Client: The site on my target, type I 3-dehydroquinate dehydratase from Gammaproteobacteria, combines a strand edge with a largely greasy helix flanked by charges. How does a minibinder satisfy the backbone hydrogen bonds of one while covering the other?

Target sequence: VPITAKTKEQALAQAQVIANTADTDLEEFLIDLLSFASDTKQVIALGHGLKKILGNKPMIATIRTKNEGGQLEISDADYGKTYQAYLKNPFMDWLDVEMFRDQKVVSEIVQKAHQKKVLVVMSNHDFQKTPSQDEIEKRLLKQDQMGADVLKIAVMPKSKQDVFTLMNATLKVSQQTTK

Starting binder: RKYIVAALPFPPDDEDEFREYVGALYEFLRELSGDDAEELRRFYRELLRDYADEDAVYRLRVGDRDFVIILSPFDDDDDDFPDGDGIRTVYIIV

Folding the sequences together gives this model.
Amino acid sequence: VPITAKTKEQALAQAQVIANTADTDLEEFLIDLLSFASDTKQVIALGHGLKKILGNKPMIATIRTKNEGGQLEISDADYGKTYQAYLKNPFMDWLDVEMFRDQKVVSEIVQKAHQKKVLVVMSNHDFQKTPSQDEIEKRLLKQDQMGADVLKIAVMPKSKQDVFTLMNATLKVSQQTTK
Amino acid sequence: RKYIVAALPFPPDDEDEFREYVGALYEFLRELSGDDAEELRRFYRELLRDYADEDAVYRLRVGDRDFVIILSPFDDDDDDFPDGDGIRTVYIIV
Repeated sequence: VPITAKTKEQALAQAQVIANTADTDLEEFLIDLLSFASDTKQVIALGHGLKKILGNKPMIATIRTKNEGGQLEISDADYGKTYQAYLKNPFMDWLDVEMFRDQKVVSEIVQKAHQKKVLVVMSNHDFQKTPSQDEIEKRLLKQDQMGADVLKIAVMPKSKQDVFTLMNATLKVSQQTTK
Repeated sequence: RKYIVAALPFPPDDEDEFREYVGALYEFLRELSGDDAEELRRFYRELLRDYADEDAVYRLRVGDRDFVIILSPFDDDDDDFPDGDGIRTVYIIV
């Protein structure tokens, strides 16, 4: 059982559904919640310790930055350096990458992740409102274009129409993506 | 096939708003299917029942599409949470 925060169960539910197999659980390692989140060596050591405990259960590692509602304030350069360090000898099966960090940084993270057989959940969050349908579609398609293996968006609804907006955008993009 | 995860974080303590938005999701799925399948009605009743207290996973087939709906319970981040309250989240996976 990982030592991470309560939000882990939310990520477990997401990952279980993505795997959609009866026997597979996914654990989310919420790095930004750690008191030592900026200490890359300690995080890597904890990550490998968790991997040993979890065995064959897949893990997703997530730094949720303050720009996207999380706990860790970090520059684009340090975000990139940190994830590249994790990926030298990865402890995770999935990495959550925020789409709106610097485009070159994101691209290099995705390339390295895939080189190391780590899959990417690319994410965007708006905790204040629901963007237009066109904007949600553009963001999801951009995530696809950037090489994400799973596309993720979280938006704050202010009305029933916002729920429809999210669902219409999601369904439309799901029809356009191909494998 | 790529999966899309759409998430709706709901404010805590607003049951009427939660019910309103869950109702909108149900209406969307019902209109998409063109019929009122028993599975979809069961989903709606169970989701309304479960909204306050339980993690739940619902697997639905609507027309020729599969949906997975995940209800996550209220997440109370101790004293460090900026808003002081947890957020309930509904995940929709397509």

Consultant: All structures and binding outcomes here are computed, not measured. The binder's first strand pairs with target Leu151, Ile153 and Val155, while its first helix lies against target Val163, Phe164, Met167 and Leu171. Each variant is compared with the parent sequence, meaning the best design so far, and mutations are always in the binder.

Client: Binder Tyr3 makes a backbone hydrogen bond with target Leu151. In which direction does p.Tyr3Pro push predicted binding?

Consultant: Upward, so this becomes the parent sequence. Pro3 keeps the bond and adds packing against target Val150. Its ring may also hold the backbone in a shape suited to strand pairing.

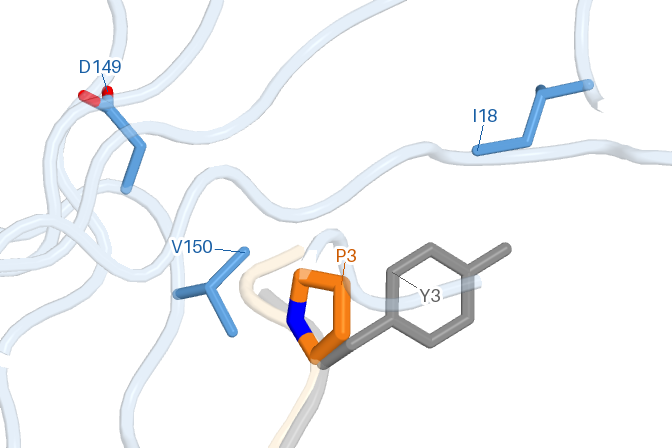
The p.Tyr3Pro site, with the old side chain gray, the new one orange, and target Ile18, Asp149 and Val150 blue. The close-ups each come from a single predicted structure, whose polar contacts are dashed; only those that persist from model to model count as bonds in the text.

Client: Binder Ala7 pairs with the backbone of target Ile153 and Val155 and touches Ala154. Sort p.Ala7Leu into one of three bins: stronger binder, weaker binder or no change.

Consultant: Weaker binder, by prediction, so Ala7 stays. Leucine keeps those contacts and reaches target Lys152, but binder Asp79 now sits near the like-charged target Asp32. The extra bulk may disturb the surrounding fit.

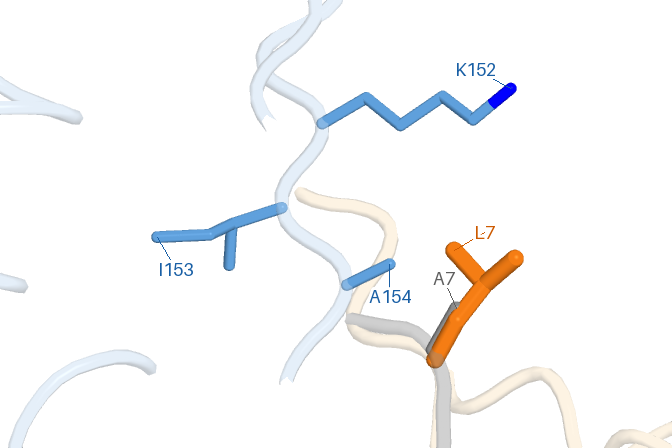
The p.Ala7Leu site with target Lys152, Ile153 and Ala154.

Client: Binder Pro3 contacts target Val150 and Leu151, and binder Ala24 rests against target Lys160, Val163 and Phe164. Suppose someone swaps in p.Pro3Gly and p.Ala24Pro. Is that an upgrade?

Consultant: No, a large predicted downgrade, with no reliable placement of the binder. Glycine may loosen the strand's approach and proline may disrupt the helix, but their effects cannot be separated.

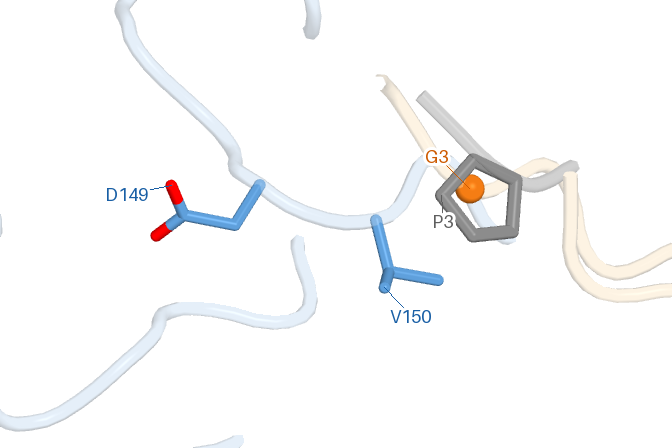
The p.Pro3Gly site with target Asp149 and Val150.

Client: Binder Ile4 sits among target Leu140, Leu151, Thr170, Val173 and Ser174. Binder Phe28 covers target Phe164, Met167, Asn168 and Leu171. Would p.Ile4Val with p.Phe28Trp help or hurt?

Consultant: Help, in the prediction, and both join Pro3 in the parent sequence. Val4 keeps its neighbours except target Val173. Trp28 covers the same hydrophobic residues and hydrogen bonds to target Asn168, while binder Ala6 gains target Thr170 and binder Val94 gains target Ser174. An aromatic ring bearing an NH donor plausibly suits this greasy patch with a polar rim, though neither mutation can take the credit alone.

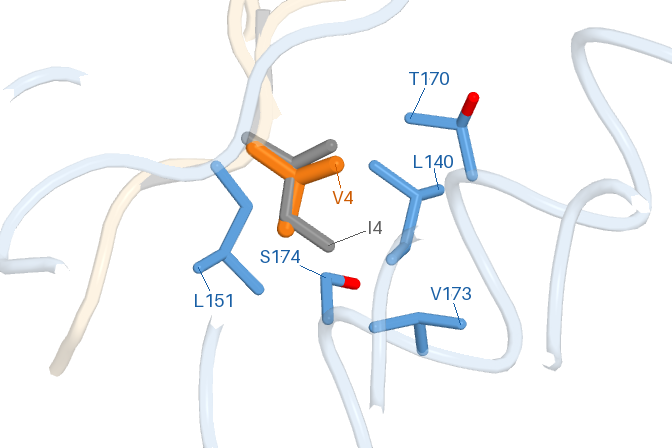
The p.Ile4Val site with target Leu140, Leu151, Thr170, Val173 and Ser174.

Client: Binder Asp76 forms a salt bridge with target Arg64, while binder Asp78 has no lasting partner. If we introduce p.Asp76Val and p.Asp78Gly, should we expect improvement?

Consultant: No, expect no meaningful change, and neither is kept. The bridge disappears and Gly78 only grazes target Gly69, suggesting that this loop's charge pair contributes little.

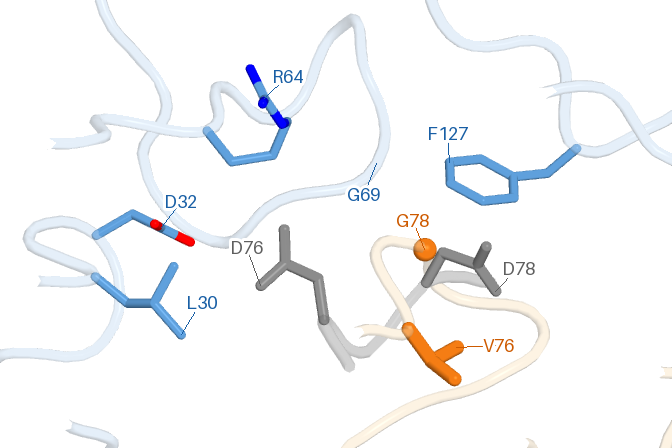
The p.Asp76Val and p.Asp78Gly sites with target Asp32, Arg64, Gly69 and Phe127.

Client: Binder Phe74 touches target Pro2, and binder Phe81 has no consistent contact. Which way do p.Phe74Tyr and p.Phe81Leu push binding?

Consultant: Nowhere; predicted binding stays about level, and the parent sequence stands. Neither new residue settles on the target. Binder Lys2 gains a hydrogen bond to the backbone of target Asp144, and binder Tyr21 loses one to target Lys158. Both mutated positions seem peripheral.

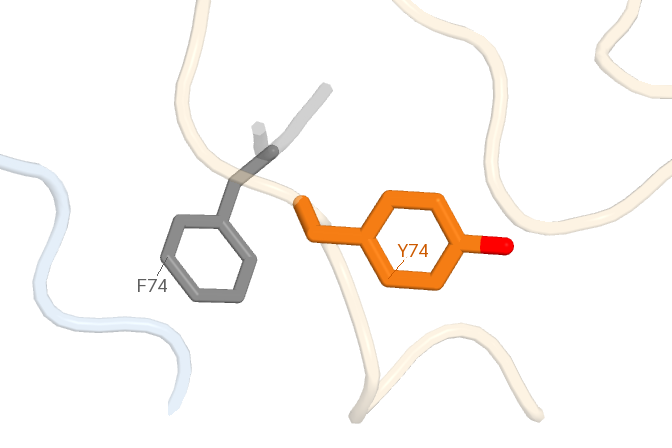
The p.Phe74Tyr site, with the old binder laid onto the new pose and no target residue close enough to draw.

Client: Binder Ile92 leans against target Met167. Which bin does p.Ile92Lys belong in: stronger, weaker or unchanged?

Consultant: Much weaker, as modelled. Lys92 finds no stable partner and the binder shifts, with its Tyr91 now against target Met167 and its Ala24 off target Phe164. A charged side chain is probably a poor substitute in this hydrophobic cluster.

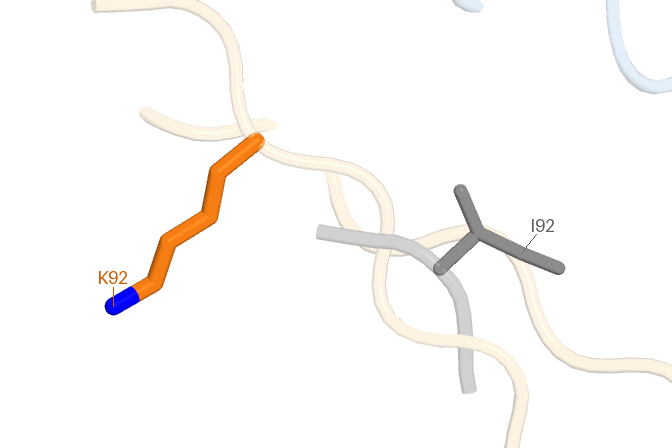
The p.Ile92Lys site, with the old binder laid onto the new pose and no target residue within drawing range.

Client: Binder Val5 pairs with the backbone of target Leu151 and Ile153 and lies against Lys152. Would swapping in p.Val5Glu be an upgrade?

Consultant: No, a severe predicted downgrade. No trustworthy pose emerges, so contacts cannot explain it. Despite the nearby lysine, glutamate may be costly to strip of water here, and it favors strands less than valine does.

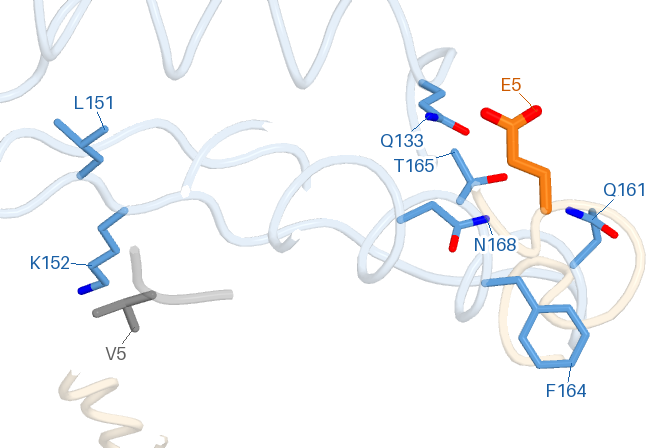
The p.Val5Glu variant laid onto the earlier pose, with target residues including Leu151, Lys152 and Phe164.

Client: Binder Pro9 meets target Phe127, Val155 and Met156, while binder Asp77 brushes target Gly69. Would p.Pro9Phe with p.Asp77Gly help or hurt?

Consultant: Neither, really, by prediction, so they are left behind. Phe9 adds target His125, Asp126 and Ala154, plus a backbone bond to Val155. Gly77 has no regular contact, and binder Val94 loses target Ser174. The contacts don't explain why this broader footprint brings no gain.

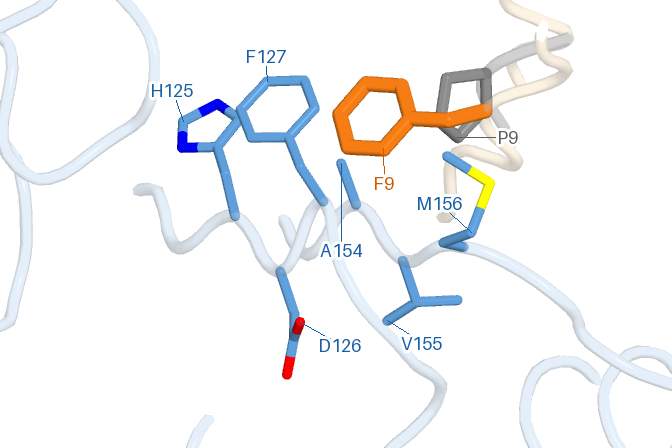
The p.Pro9Phe site with target His125, Asp126, Phe127, Ala154, Val155 and Met156.

Client: Binder Tyr21 lies against target Pro157, Lys158, Ser159 and Val163, hydrogen bonding to the backbones of the middle two. Binder Pro3 meets target Val150 and Leu151. Should we expect improvement from p.Pro3Leu with p.Tyr21Ile?

Consultant: No, expect a decline. Leu3 preserves proline's contacts, but Ile21 reaches only target Pro157. Losing tyrosine's reach and hydroxyl is a plausible cause, although losing proline's rigidity may contribute.

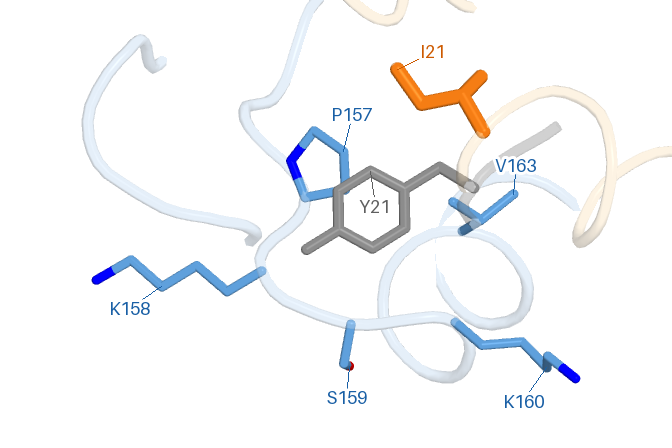
The p.Tyr21Ile site with target Pro157, Lys158, Ser159 and Val163.

Client: Binder Ile92 touches target Met167, and Pro3 has those same partners. In which direction does p.Pro3Leu with p.Ile92Val push binding?

Consultant: Sharply downward, in the prediction. Both positions keep their contacts, while binder Val94 loses target Leu171 and binder Trp28 adds packing on target Asn168. That hardly explains so large a drop. A looser backbone or thinner packing may matter, but neither mutation appears alone.

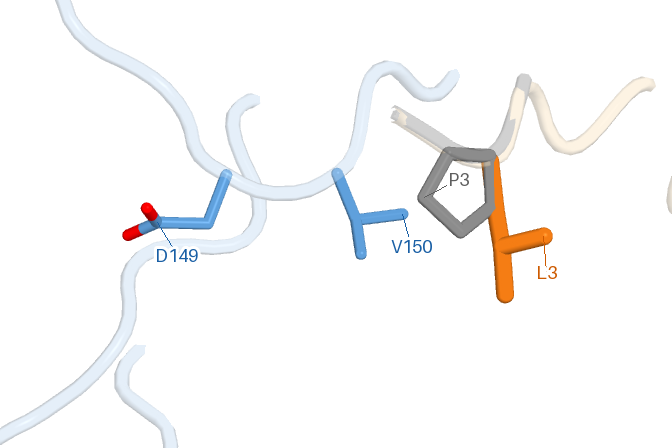
The p.Pro3Leu site with target Asp149 and Val150.

Client: Binder Phe74 rests on target Pro2. Sort p.Phe74Trp: stronger binder, weaker binder or no change?

Consultant: No appreciable change is predicted, so Phe74 stays. Tryptophan makes no persistent target contact, which suggests that the original one is dispensable.

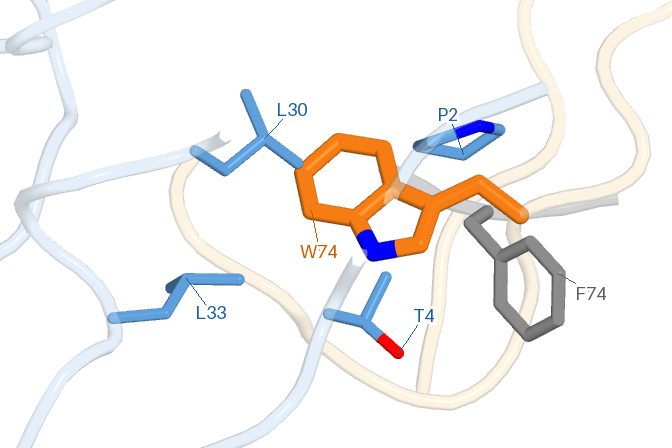
The p.Phe74Trp site with target Pro2, Thr4, Leu30 and Leu33.

Client: Binder Leu8 nestles against target Pro157 and Leu166, and binder Ile92 against target Met167. Suppose we swap in p.Leu8Gly and p.Ile92Met. Is that an upgrade?

Consultant: No, a major computed downgrade. Gly8 only skims its target neighbours, Met92 loses target Met167, and the pose shifts. Glycine probably leaves a gap and slackens the strand, though the more flexible methionine may share the blame.

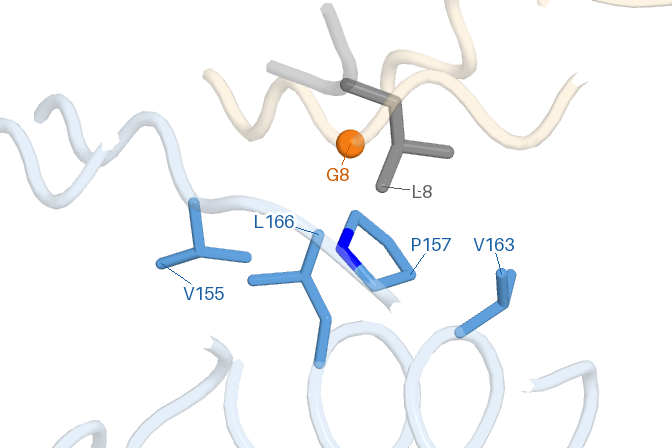
The p.Leu8Gly site with target Val155, Pro157, Val163 and Leu166.

Client: Binder Asp78 has no regular partner on the target. Would p.Asp78Tyr help or hurt?

Consultant: Neither, as modelled, and it is not adopted. Tyrosine finds no lasting partner either, so this loop position probably has little influence on the interface.

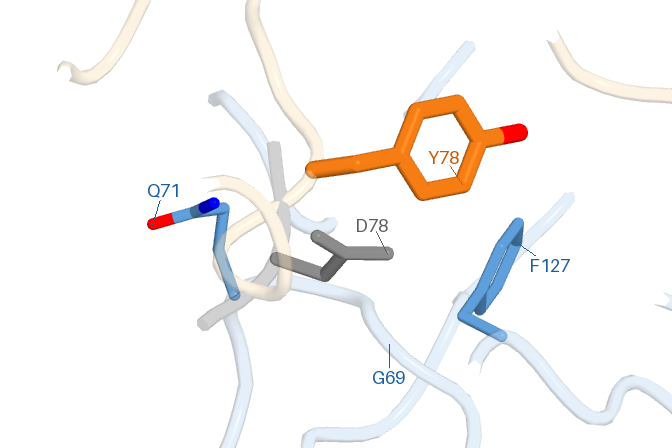
The p.Asp78Tyr site with target Gly69, Gln71 and Phe127.

Client: Binder Ala24 faces target Lys160, Val163 and Phe164. If we introduce p.Ala24Ile, should the binder improve?

Consultant: No, expect a decline. Ile24 touches the same residues, but the binder shifts and its Tyr21 loses both hydrogen bonds to the target backbone. The branched side chain seems to act as a wedge where alanine allows a close approach.

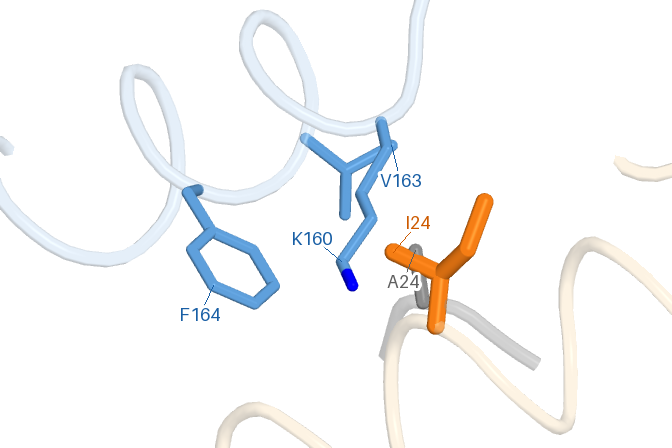
The p.Ala24Ile site with target Lys160, Val163 and Phe164.

Client: Binder Val4 sits among target Leu140, Leu151, Thr170 and Ser174, and binder Asp80 grazes target Phe127. Which way do p.Val4Phe and p.Asp80Pro push binding?

Consultant: Far downward, by prediction, leaving no dependable pose to inspect. Phenylalanine may overfill a pocket that accepts valine or isoleucine, though proline could also distort its loop.

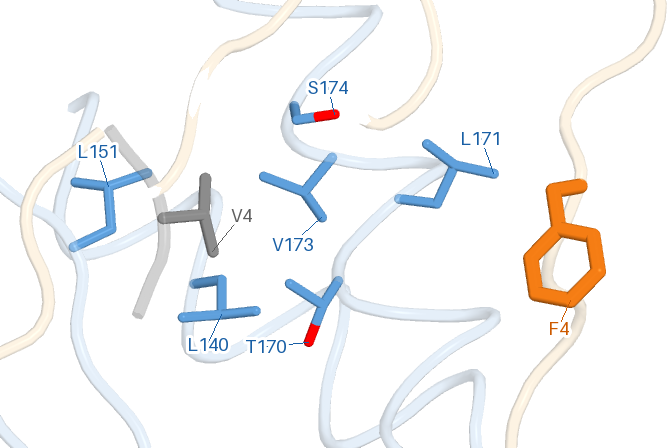
The p.Val4Phe site, with the variant laid onto the earlier pose near target Leu140, Leu151, Thr170 and Ser174.

Client: Binder Arg59 forms a salt bridge with target Asp25, and binder Phe74 meets target Pro2. Which bin takes p.Arg59Trp with p.Phe74Pro: stronger, weaker or unchanged?

Consultant: Essentially unchanged, as computed, so neither is kept. Both contacts go and the pose shifts, suggesting that these outlying interactions carry little weight.

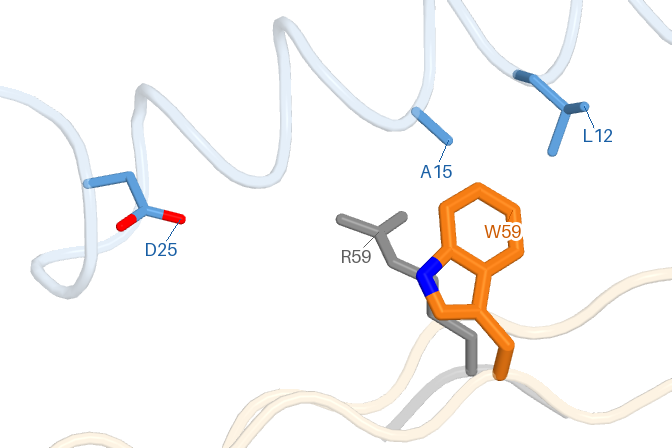
The p.Arg59Trp site with target Leu12, Ala15 and Asp25.

Client: Which design comes out best overall?

Consultant: The one carrying p.Tyr3Pro, p.Ile4Val and p.Phe28Trp. It is predicted to be far better than the starting binder, with a confidently modelled interface.

Final sequence: RKPVVAALPFPPDDEDEFREYVGALYEWLRELSGDDAEELRRFYRELLRDYADEDAVYRLRVGDRDFVIILSPFDDDDDDFPDGDGIRTVYIIV

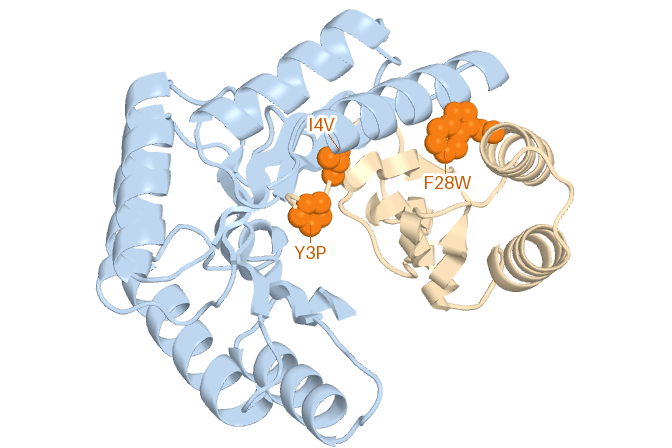
The whole final complex, with the target pale blue, the binder pale orange and side chains that differ from the start as orange spheres.

Client: What does this target want from a binder?

Consultant: The predictions favor a paired strand supported by closely fitted hydrophobic packing. Along the binder's strand, that means rigid Pro3 at the entrance, a modest aliphatic residue at position 4, uncharged Val5, small Ala7, and Leu8 against target Pro157 and Leu166. On the binder's helix, they favor Tyr21 bonding to the target loop backbone, small Ala24, and Trp28 covering the greasy patch while reaching target Asn168. Binder Ile92 completes the packing on target Met167. The preferences at binder positions 4, 8, 21 and 28 rest on paired mutations and are less certain.

The predictions argue against glutamate at binder position 5, lysine at 92 and extra bulk at 7 or 24, and probably against an aromatic ring at 4, glycine at 3 or 8, and proline at 24. Changes at binder positions 9 and 59, and most in the loop from 74 to 81, make little predicted difference.